# Substitutions in a minibinder against UDP-N-acetyl-D-glucosamine 6-dehydrogenase

The target was UDP-N-acetyl-D-glucosamine 6-dehydrogenase from *Candidatus* Venteria ishoeyi.

Target sequence: MVGGHCIGVDPYYLIDKAQRVGYVADLLGAGRLINESMGDFIAHRAIDQLVRSGCIISESRITILGLSFKENVPDLRNTRVVDIIQALQQQGVTVQIHDPHVDTEEARIEHQLELCAETALKPADCVILAVTHQFYLEKGWDWILQLLDKQRGVVMDVKGALPREEKPDSILLWRL

Starting binder sequence: GSFFPPDGDDDGAEAWARFQKVAYEALEKGDTFEQAVAYVRKHLPDPSLVPQAIKVLRKIFARQ

Co-folded model of the target and the binder:
Amino acid sequence: MVGGHCIGVDPYYLIDKAQRVGYVADLLGAGRLINESMGDFIAHRAIDQLVRSGCIISESRITILGLSFKENVPDLRNTRVVDIIQALQQQGVTVQIHDPHVDTEEARIEHQLELCAETALKPADCVILAVTHQFYLEKGWDWILQLLDKQRGVVMDVKGALPREEKPDSILLWRL
Amino acid sequence: GSFFPPDGDDDGAEAWARFQKVAYEALEKGDTFEQAVAYVRKHLPDPSLVPQAIKVLRKIFARQ
Repeated sequence: MVGGHCIGVDPYYLIDKAQRVGYVADLLGAGRLINESMGDFIAHRAIDQLVRSGCIISESRITILGLSFKENVPDLRNTRVVDIIQALQQQGVTVQIHDPHVDTEEARIEHQLELCAETALKPADCVILAVTHQFYLEKGWDWILQLLDKQRGVVMDVKGALPREEKPDSILLWRL
Repeated sequence: GSFFPPDGDDDGAEAWARFQKVAYEALEKGDTFEQAVAYVRKHLPDPSLVPQAIKVLRKIFARQ
């Protein structure tokens, strides 16, 4: 079913199938792995948008806005943003990471990631708004445009937090 | 028009939901990793997402 019927598979069918074929299909475990693939999904979509826009991935730059596990906190425990970053790095794109709440040394120690200060961010081909810190929402589209090379490119608004009606024409917007 | 989707804003949520649905269906229809992969290749509307689907299916079947 398309549209509002995102999950149509009966969980009891998966349990019954696992018993029938003899493999252990932990329904919660399989569902967890599928859900945990969201980072790969987002990264792949960003890369696909860049390729379709005529970008050479090895010469492209993506800026990640937000590294903490949720909005307006410095906590890096269990952040899924690292999955996006890892998938992008595997594709050979240059990644810049910014987060106004996260301690630079903690990111380096816990995840081997270098945060980039706002003033050090180089123009990018794609901006991924991964964590919707109030800091970013208050700056809005105008600031995000300044992060993009020639003020055009791809924006991955992961949580759909940016006002759609105010989207600049030069932006290819993707929302989750 | 018809050549440009409206802003594409909701494409991500629907694309993600469809990715999940096809992955669950592949587990339902496929008894083996190879059968599940065949299902994904046939039914995933965006073929550029097939490698990601295979990656998650490989993790699921490797737990056995």

All structures and binding outcomes described here were predicted by computer rather than measured.

## 1. p.Ala13Met and p.Gln64Ala

In the binder's first helix, Ala13 lay against target Leu176 and formed a backbone hydrogen bond with Arg175; the binder's terminal Gln64 had no stable partner. With both substitutions installed, the binder was predicted to be inferior, and the starting design remained the current lead. No reliable pose emerged, although methionine may have been too bulky beside the target's C-terminus.

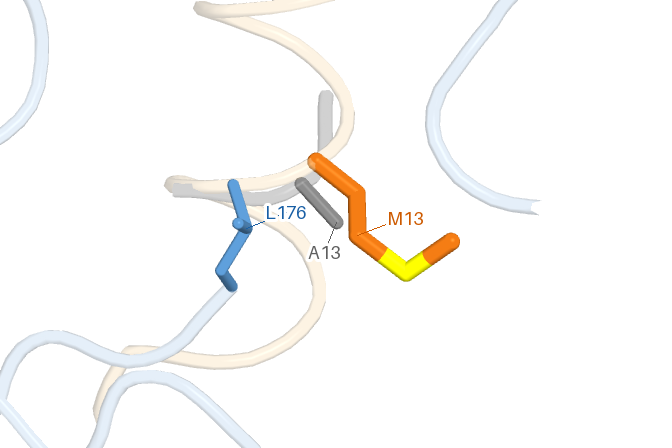
Position of p.Ala13Met beside target Leu176, with the old side chain gray, the new one orange and target residues blue. These views use one predicted model apiece and draw its polar contacts as dashes; the text counts only contacts that most of the models share.

## 2. p.Asp10Tyr and p.Asp31Ile

Both binder aspartates lay in loops: Asp10 made no lasting contact, whereas Asp31 formed a salt bridge with target Lys17. Following these substitutions, predicted binding was greatly reduced, and they were discarded. The complex could not be modelled confidently, leaving the cause unresolved.

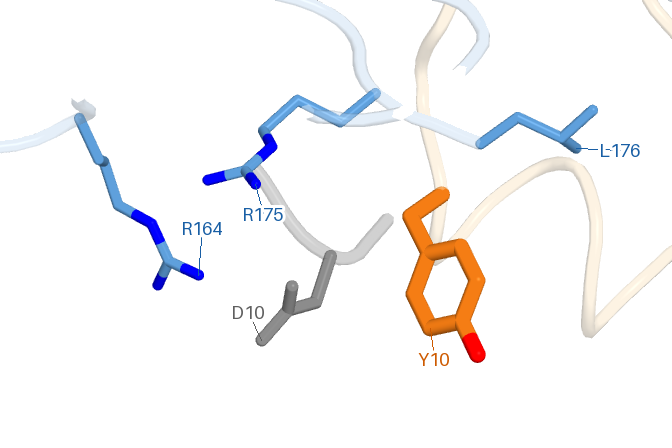
The p.Asp10Tyr variant overlaid on the earlier pose, near target Arg164, Arg175 and Leu176.

## 3. p.Ala15Arg and p.Glu28Lys

In the binder's first helix, Ala15 grazed target Phe41 and Glu28 rested on Tyr13. This variant's predicted engagement with the target faded, and the current lead stood. Its pose was uncertain, but added positive charge near target Lys17 may have been unfavorable.

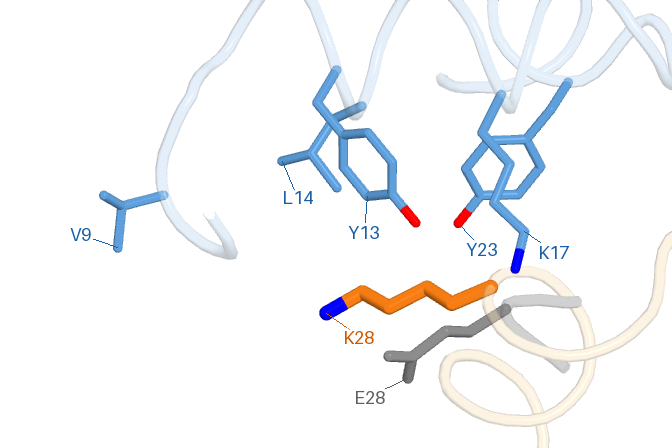
Position of p.Glu28Lys near target Tyr13, Leu14 and Lys17.

## 4. p.Asp9Glu and p.Gln52Phe

Binder loop residue Asp9 touched target Leu173, while Gln52, in the third helix, touched His44. Modelled binding after these substitutions improved greatly, and the variant became the current lead.

Glu9 formed a salt bridge with target Arg164, and Phe52 spread across target Ser37, Asp40, Phe41 and His44. The longer acid plausibly reached the arginine more easily, while the aromatic ring covered more of the target helix. Their individual contributions could not be separated.

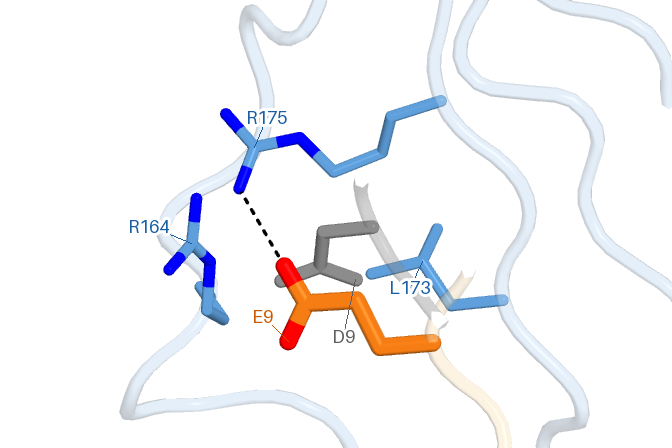
Position of p.Asp9Glu among target Arg164, Leu173 and Arg175.

## 5. p.Lys29Asp and p.Val56Asn

Lys29, in the binder's first helix, only brushed target Lys17; Val56, in the third, packed against Ile34. The variant was predicted to bind the target much worse and was dropped. No dependable pose was obtained, but a polar amide would be expected to suit the hydrophobic Ile34 surface poorly.

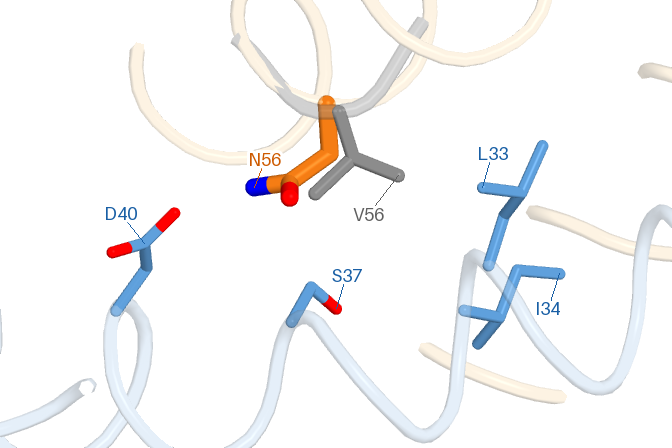
Position of p.Val56Asn near target Leu33, Ile34, Ser37 and Asp40.

## 6. p.Asp31Phe and p.Arg63His

Binder Asp31 paired with target Lys17, and Arg63, late in the third helix, paired with Asp26 while touching Gly29 and Leu33. With these substitutions installed, the binder was predicted to be roughly equivalent, so the current lead was retained.

Phe31 had no stable partner, and His63 kept only target Leu33. Both salt bridges therefore seemed dispensable, although a new one between binder Lys55 and target Asp40 may have compensated.

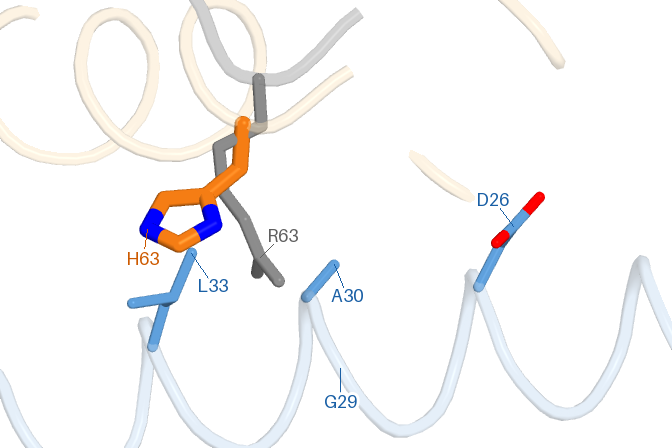
Position of p.Arg63His near target Asp26, Gly29, Ala30 and Leu33.

## 7. p.Gln20His and p.Glu28Met

In the binder's first helix, Gln20 hydrogen-bonded to target Asn35, and Glu28 to Tyr13 and, through its backbone, Lys17. Following these substitutions, computed binding was sharply reduced, and neither was kept.

His20 preserved the Asn35 bond and added contact with target Ile34, while Met28 exchanged its partners for target Leu27. Binder Ala23 lost contact with target Ile34, suggesting that the helix sat differently, but neither substitution could be singled out.

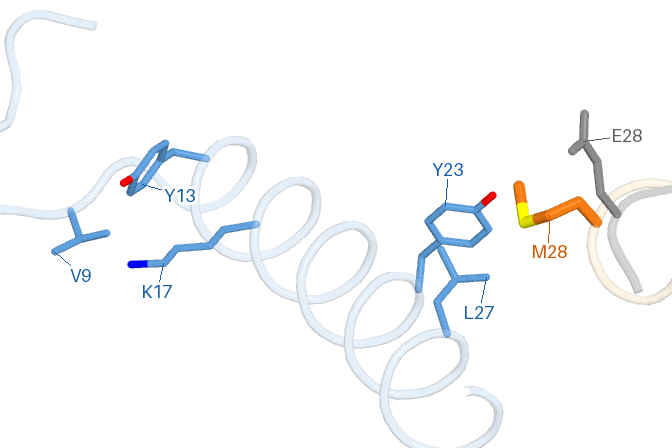
Position of p.Glu28Met near target Tyr13, Lys17 and Leu27.

## 8. p.Asp31Ala and p.Phe52Trp

Binder Asp31 held the salt bridge to target Lys17, and Phe52 covered Ser37, Asp40, Phe41 and His44. The variant's predicted engagement faded markedly, and it was set aside.

Ala31 made no steady contact, while Trp52 hydrogen-bonded to target Asp40 but left Ser37. Because variant 6 had tolerated losing the Lys17 bridge, a poor fit of the larger indole was the likelier explanation.

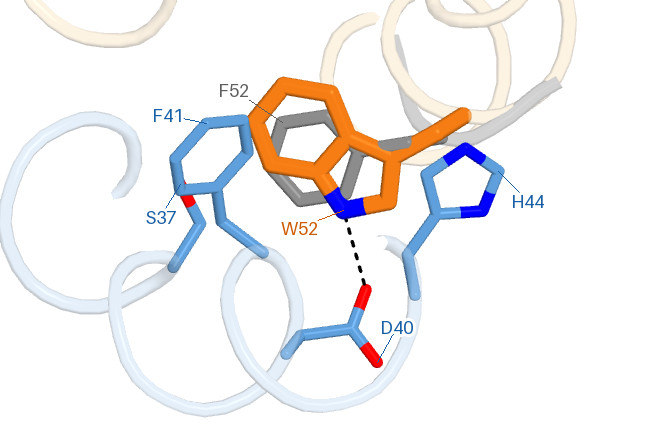
Position of p.Phe52Trp against target Ser37, Asp40, Phe41 and His44.

## 9. p.Leu27Lys and p.Phe52Tyr

The backbone of Leu27, in the binder's first helix, hydrogen-bonded to target Lys17, and binder Phe52 occupied the patch around Phe41. Predicted binding after these substitutions deteriorated severely, leaving the current lead unchanged. Without a trustworthy pose, both repulsion between lysines and a poorly accommodated tyrosine hydroxyl remained possible causes.

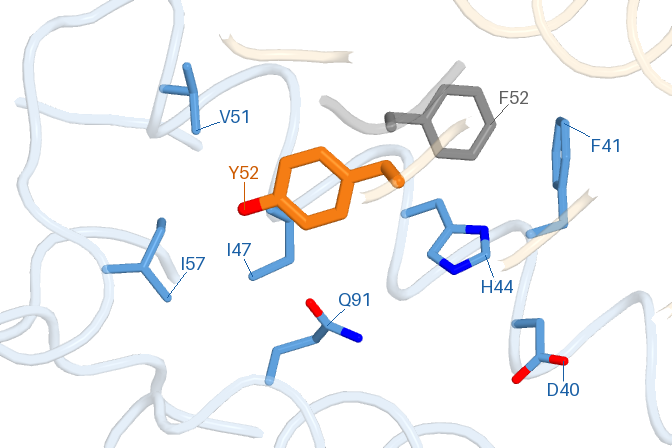
Position of p.Phe52Tyr, with target residues including Asp40, Phe41 and His44.

## 10. p.Ser48Asp and p.Pro51Ala

In the binder's third helix, Ser48 hydrogen-bonded to target Arg45 and, through its backbone, His44, which Pro51 barely reached. The variant was predicted to bind the target worse and was not carried forward.

The new aspartate formed a salt bridge with target Arg45 but also approached the target's own Asp48, where repulsion may have outweighed the gain. Ala51, like the proline, only grazed His44.

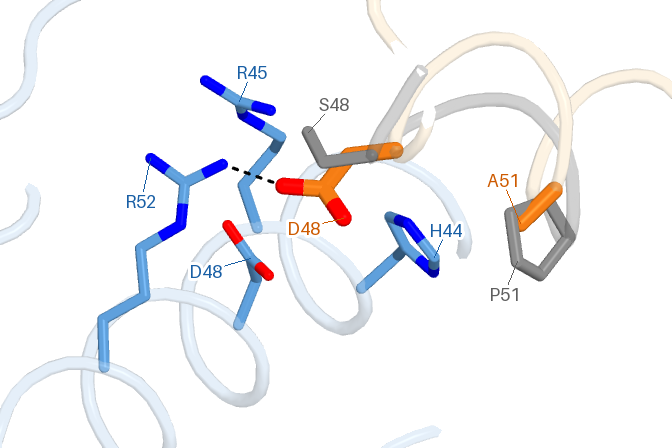
Positions of p.Ser48Asp and p.Pro51Ala near target His44, Arg45, Asp48 and Arg52.

## 11. p.Glu28Asn and p.Arg63Asn

Binder Glu28 contacted target Tyr13 and Lys17, while Arg63 contacted Asp26, Gly29 and Leu33. With both asparagines installed, the binder was expected to perform comparably, and the current lead stayed.

Asn28 retained only the backbone bond to target Lys17, and Asn63 scarcely touched Leu33. The original side-chain contacts thus appeared to contribute little, consistent with variant 6 for position 63.

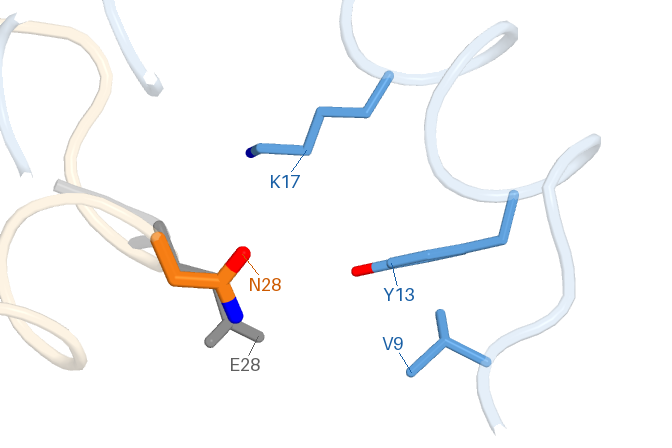
Position of p.Glu28Asn near target Val9, Tyr13 and Lys17.

## 12. p.Phe19Gln and p.Asp31Glu

Phe19, in the binder's first helix, lay against target Ile34, and binder Asp31 paired with Lys17. Following these substitutions, modelled binding was strongly reduced, and the variant was abandoned. No confident placement was found. Since position 31 kept its charge and had tolerated phenylalanine, loss of hydrophobic packing at position 19 was the more plausible cause.

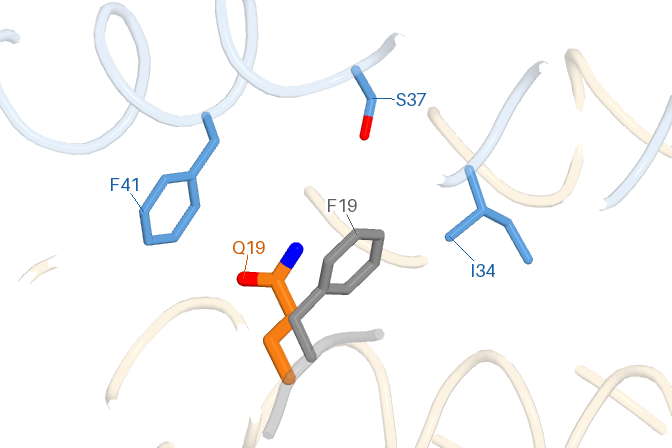
The p.Phe19Gln variant overlaid on the earlier pose, near target Ile34, Ser37 and Phe41.

## 13. p.Ser48Asn and p.Phe52Tyr

Binder Ser48 hydrogen-bonded to target His44 and Arg45, beside the patch covered by binder Phe52. The variant's computed engagement weakened substantially, and the current lead was kept.

Asn48 touched target His44 without either hydrogen bond, and Tyr52 retained Asp40 and His44 but lost Ser37 and Phe41. Together with variants 8 and 9, this suggested that the patch preferred an unsubstituted phenyl ring, although position 52 was never changed alone.

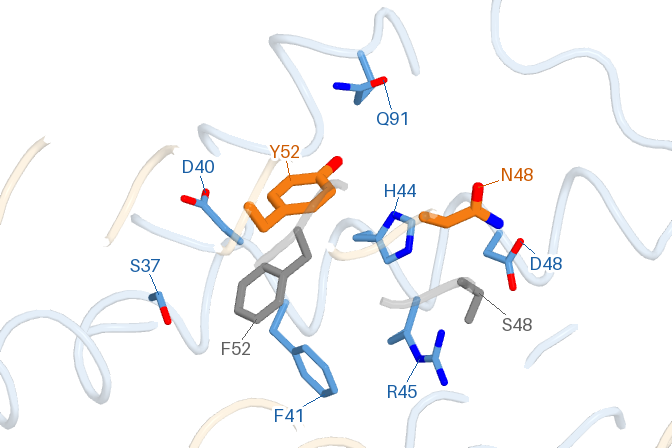
Positions of p.Phe52Tyr and p.Ser48Asn, with target residues including Ser37, Phe41, His44 and Arg45.

## 14. p.Phe4Tyr and p.Glu28Gln

Phe4, in the binder's N-terminal loop, rested on target Gln49 and Arg52, while binder Glu28 contacted Tyr13 and Lys17. Predicted binding after these substitutions remained comparable, and neither was adopted from this variant.

Tyr4 only skimmed target Arg52, and Gln28 had no persistent partner. As in variant 11, a neutral amide seemed adequate at position 28.

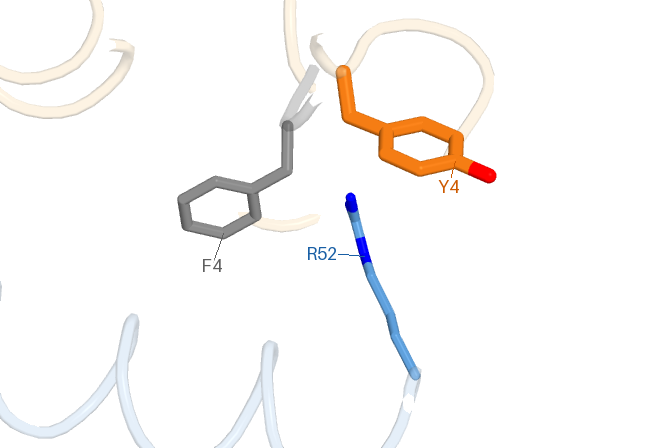
Position of p.Phe4Tyr near target Arg52, with the old binder overlaid on the new pose.

## 15. p.Gln20Ile and p.Ser48Leu

Binder Gln20 hydrogen-bonded to target Asn35, and Ser48 to His44 and Arg45. The variant was predicted to bind the target far worse and was rejected.

Ile20 hardly touched target Ile34, and Leu48 lay against target Asp48. Both had traded hydrogen bonds for limited packing, probably a poor exchange beside polar target residues.

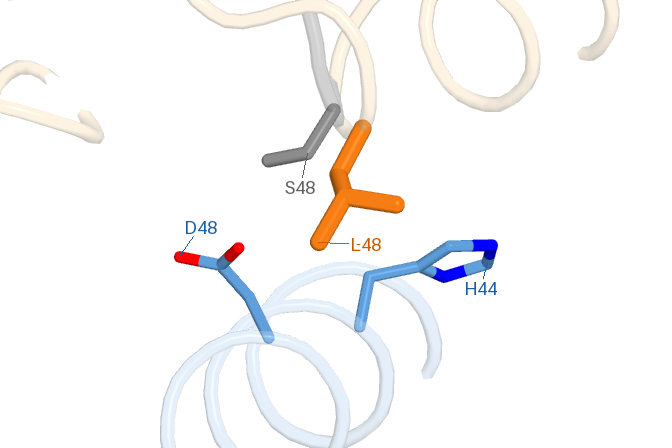
Position of p.Ser48Leu near target His44 and Asp48, with the old binder overlaid on the new pose.

## 16. p.Phe4Gln and p.Ala23Val

Binder Phe4 touched target Gln49 and Arg52, and Ala23, in the first helix, touched Ile34. With these substitutions installed, the binder was predicted to be inferior, so the current lead was unchanged.

Gln4 made no stable contact. Val23 still met target Ile34, but binder Phe19 shifted from Ile34 to Phe41. Either the missing aromatic ring or crowding by the branched valine could have been responsible.

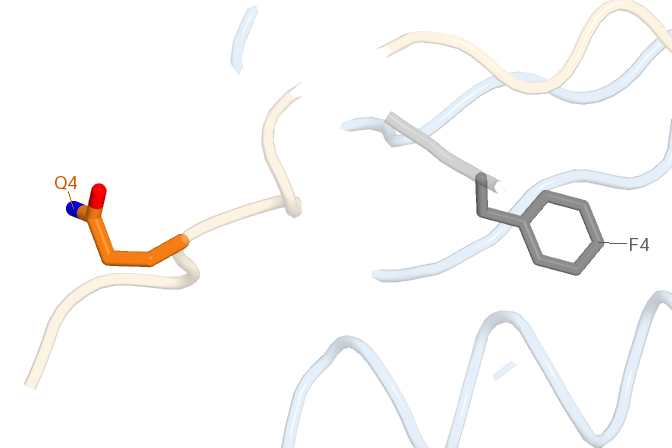
Position of p.Phe4Gln, with the old binder overlaid on the new pose and no target residue near enough to draw.

## 17. p.Phe4Tyr and p.Asp10Glu

In the binder's N-terminal loop, Phe4 lay on target Gln49 and Arg52, and Asp10 packed against and hydrogen-bonded to Trp174. Following these substitutions, predicted binding was greatly enhanced, and this variant became the current lead.

Glu10 kept target Trp174 and gained a salt bridge with Arg45, despite approaching Asp48. Tyr4 formed a backbone hydrogen bond with target Ser53, while binder Gly1 and Phe3 engaged Arg152. Because p.Phe4Tyr had brought no predicted gain in variant 14, the longer glutamate plausibly mattered, perhaps together with the tyrosine; neither was tested alone.

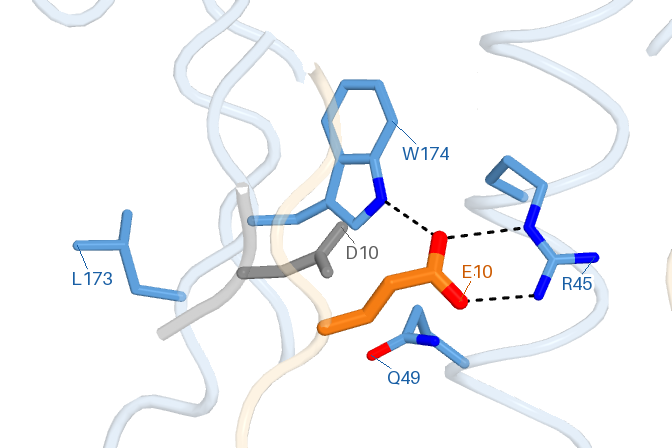
Position of p.Asp10Glu among target Arg45, Gln49, Leu173 and Trp174.

## 18. p.Pro5Asp and p.Leu44Ile

Of these binder loop residues, Pro5 packed against target Leu172 and Leu44 had no steady partner. The variant's predicted engagement diminished, and it was not retained.

Asp5 barely reached target Leu172, and Ile44 stayed uninvolved. Binder Gly1 lost target Arg152, and Phe3 lost Gly153 and Val154, suggesting that the rigid, nonpolar proline had helped position the N-terminus.

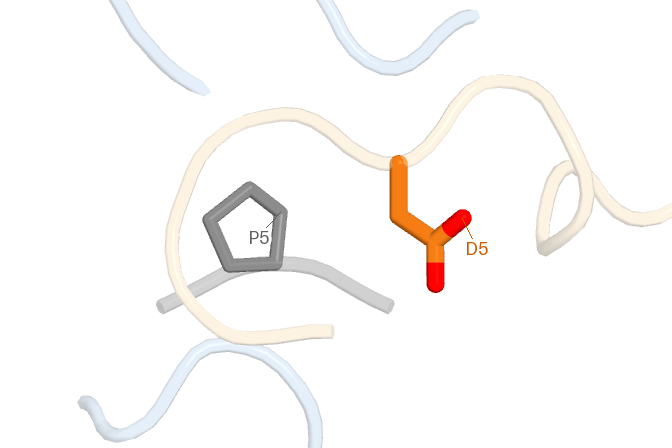
Position of p.Pro5Asp, with the old binder overlaid on the new pose and no target residue close enough to show.

## The best design and the target's preferences

Variant 17 was the best overall, carrying p.Phe4Tyr, p.Asp9Glu, p.Asp10Glu and p.Gln52Phe. Its interface was modelled with confidence, and its predicted binding far exceeded that of the starting design.

Final binder sequence: GSFYPPDGEEDGAEAWARFQKVAYEALEKGDTFEQAVAYVRKHLPDPSLVPFAIKVLRKIFARQ

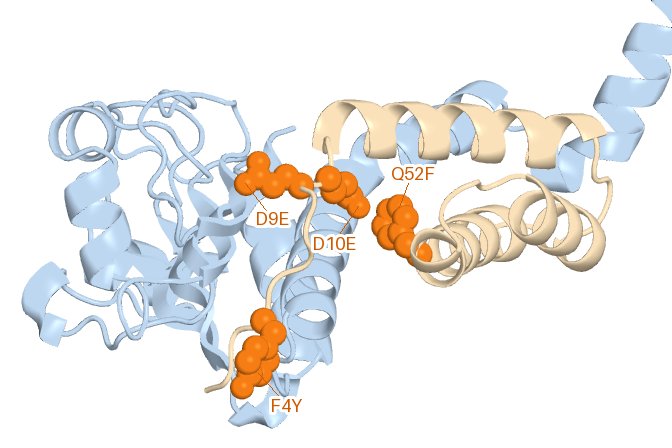
The final complex, with the target pale blue, the binder pale orange and side chains differing from the start as orange spheres.

The predictions favored hydrophobic cover of the target surface from Ile34 to His44. Binder Phe19, Ala23, Tyr24, Val56 and Ile60 surrounded target Ile34, while Trp16, Leu49 and Phe52 met target Phe41. Of these, Trp16, Tyr24, Leu49 and Ile60 were never varied. Phenylalanine fared best at position 52, and variants with polar replacements at 19 or 56 fared poorly.

At the polar margins, the predictions favored binder Gln20 beside target Asn35 and a small serine at binder position 48. Glutamates at binder positions 9 and 10 reached target Arg164, Lys167 and Arg45. Binder Pro5 lay on target Leu172, with an aromatic residue preferred at position 4, and a small Ala13 sat beside the target's C-terminus. The salt bridges to target Lys17 and Asp26 appeared optional.

Because substitutions were always paired, individual preferences remained inferences. With that caveat, the predictions argued against tyrosine or tryptophan at binder position 52, larger or acidic residues at 48, and removal of the proline at 5.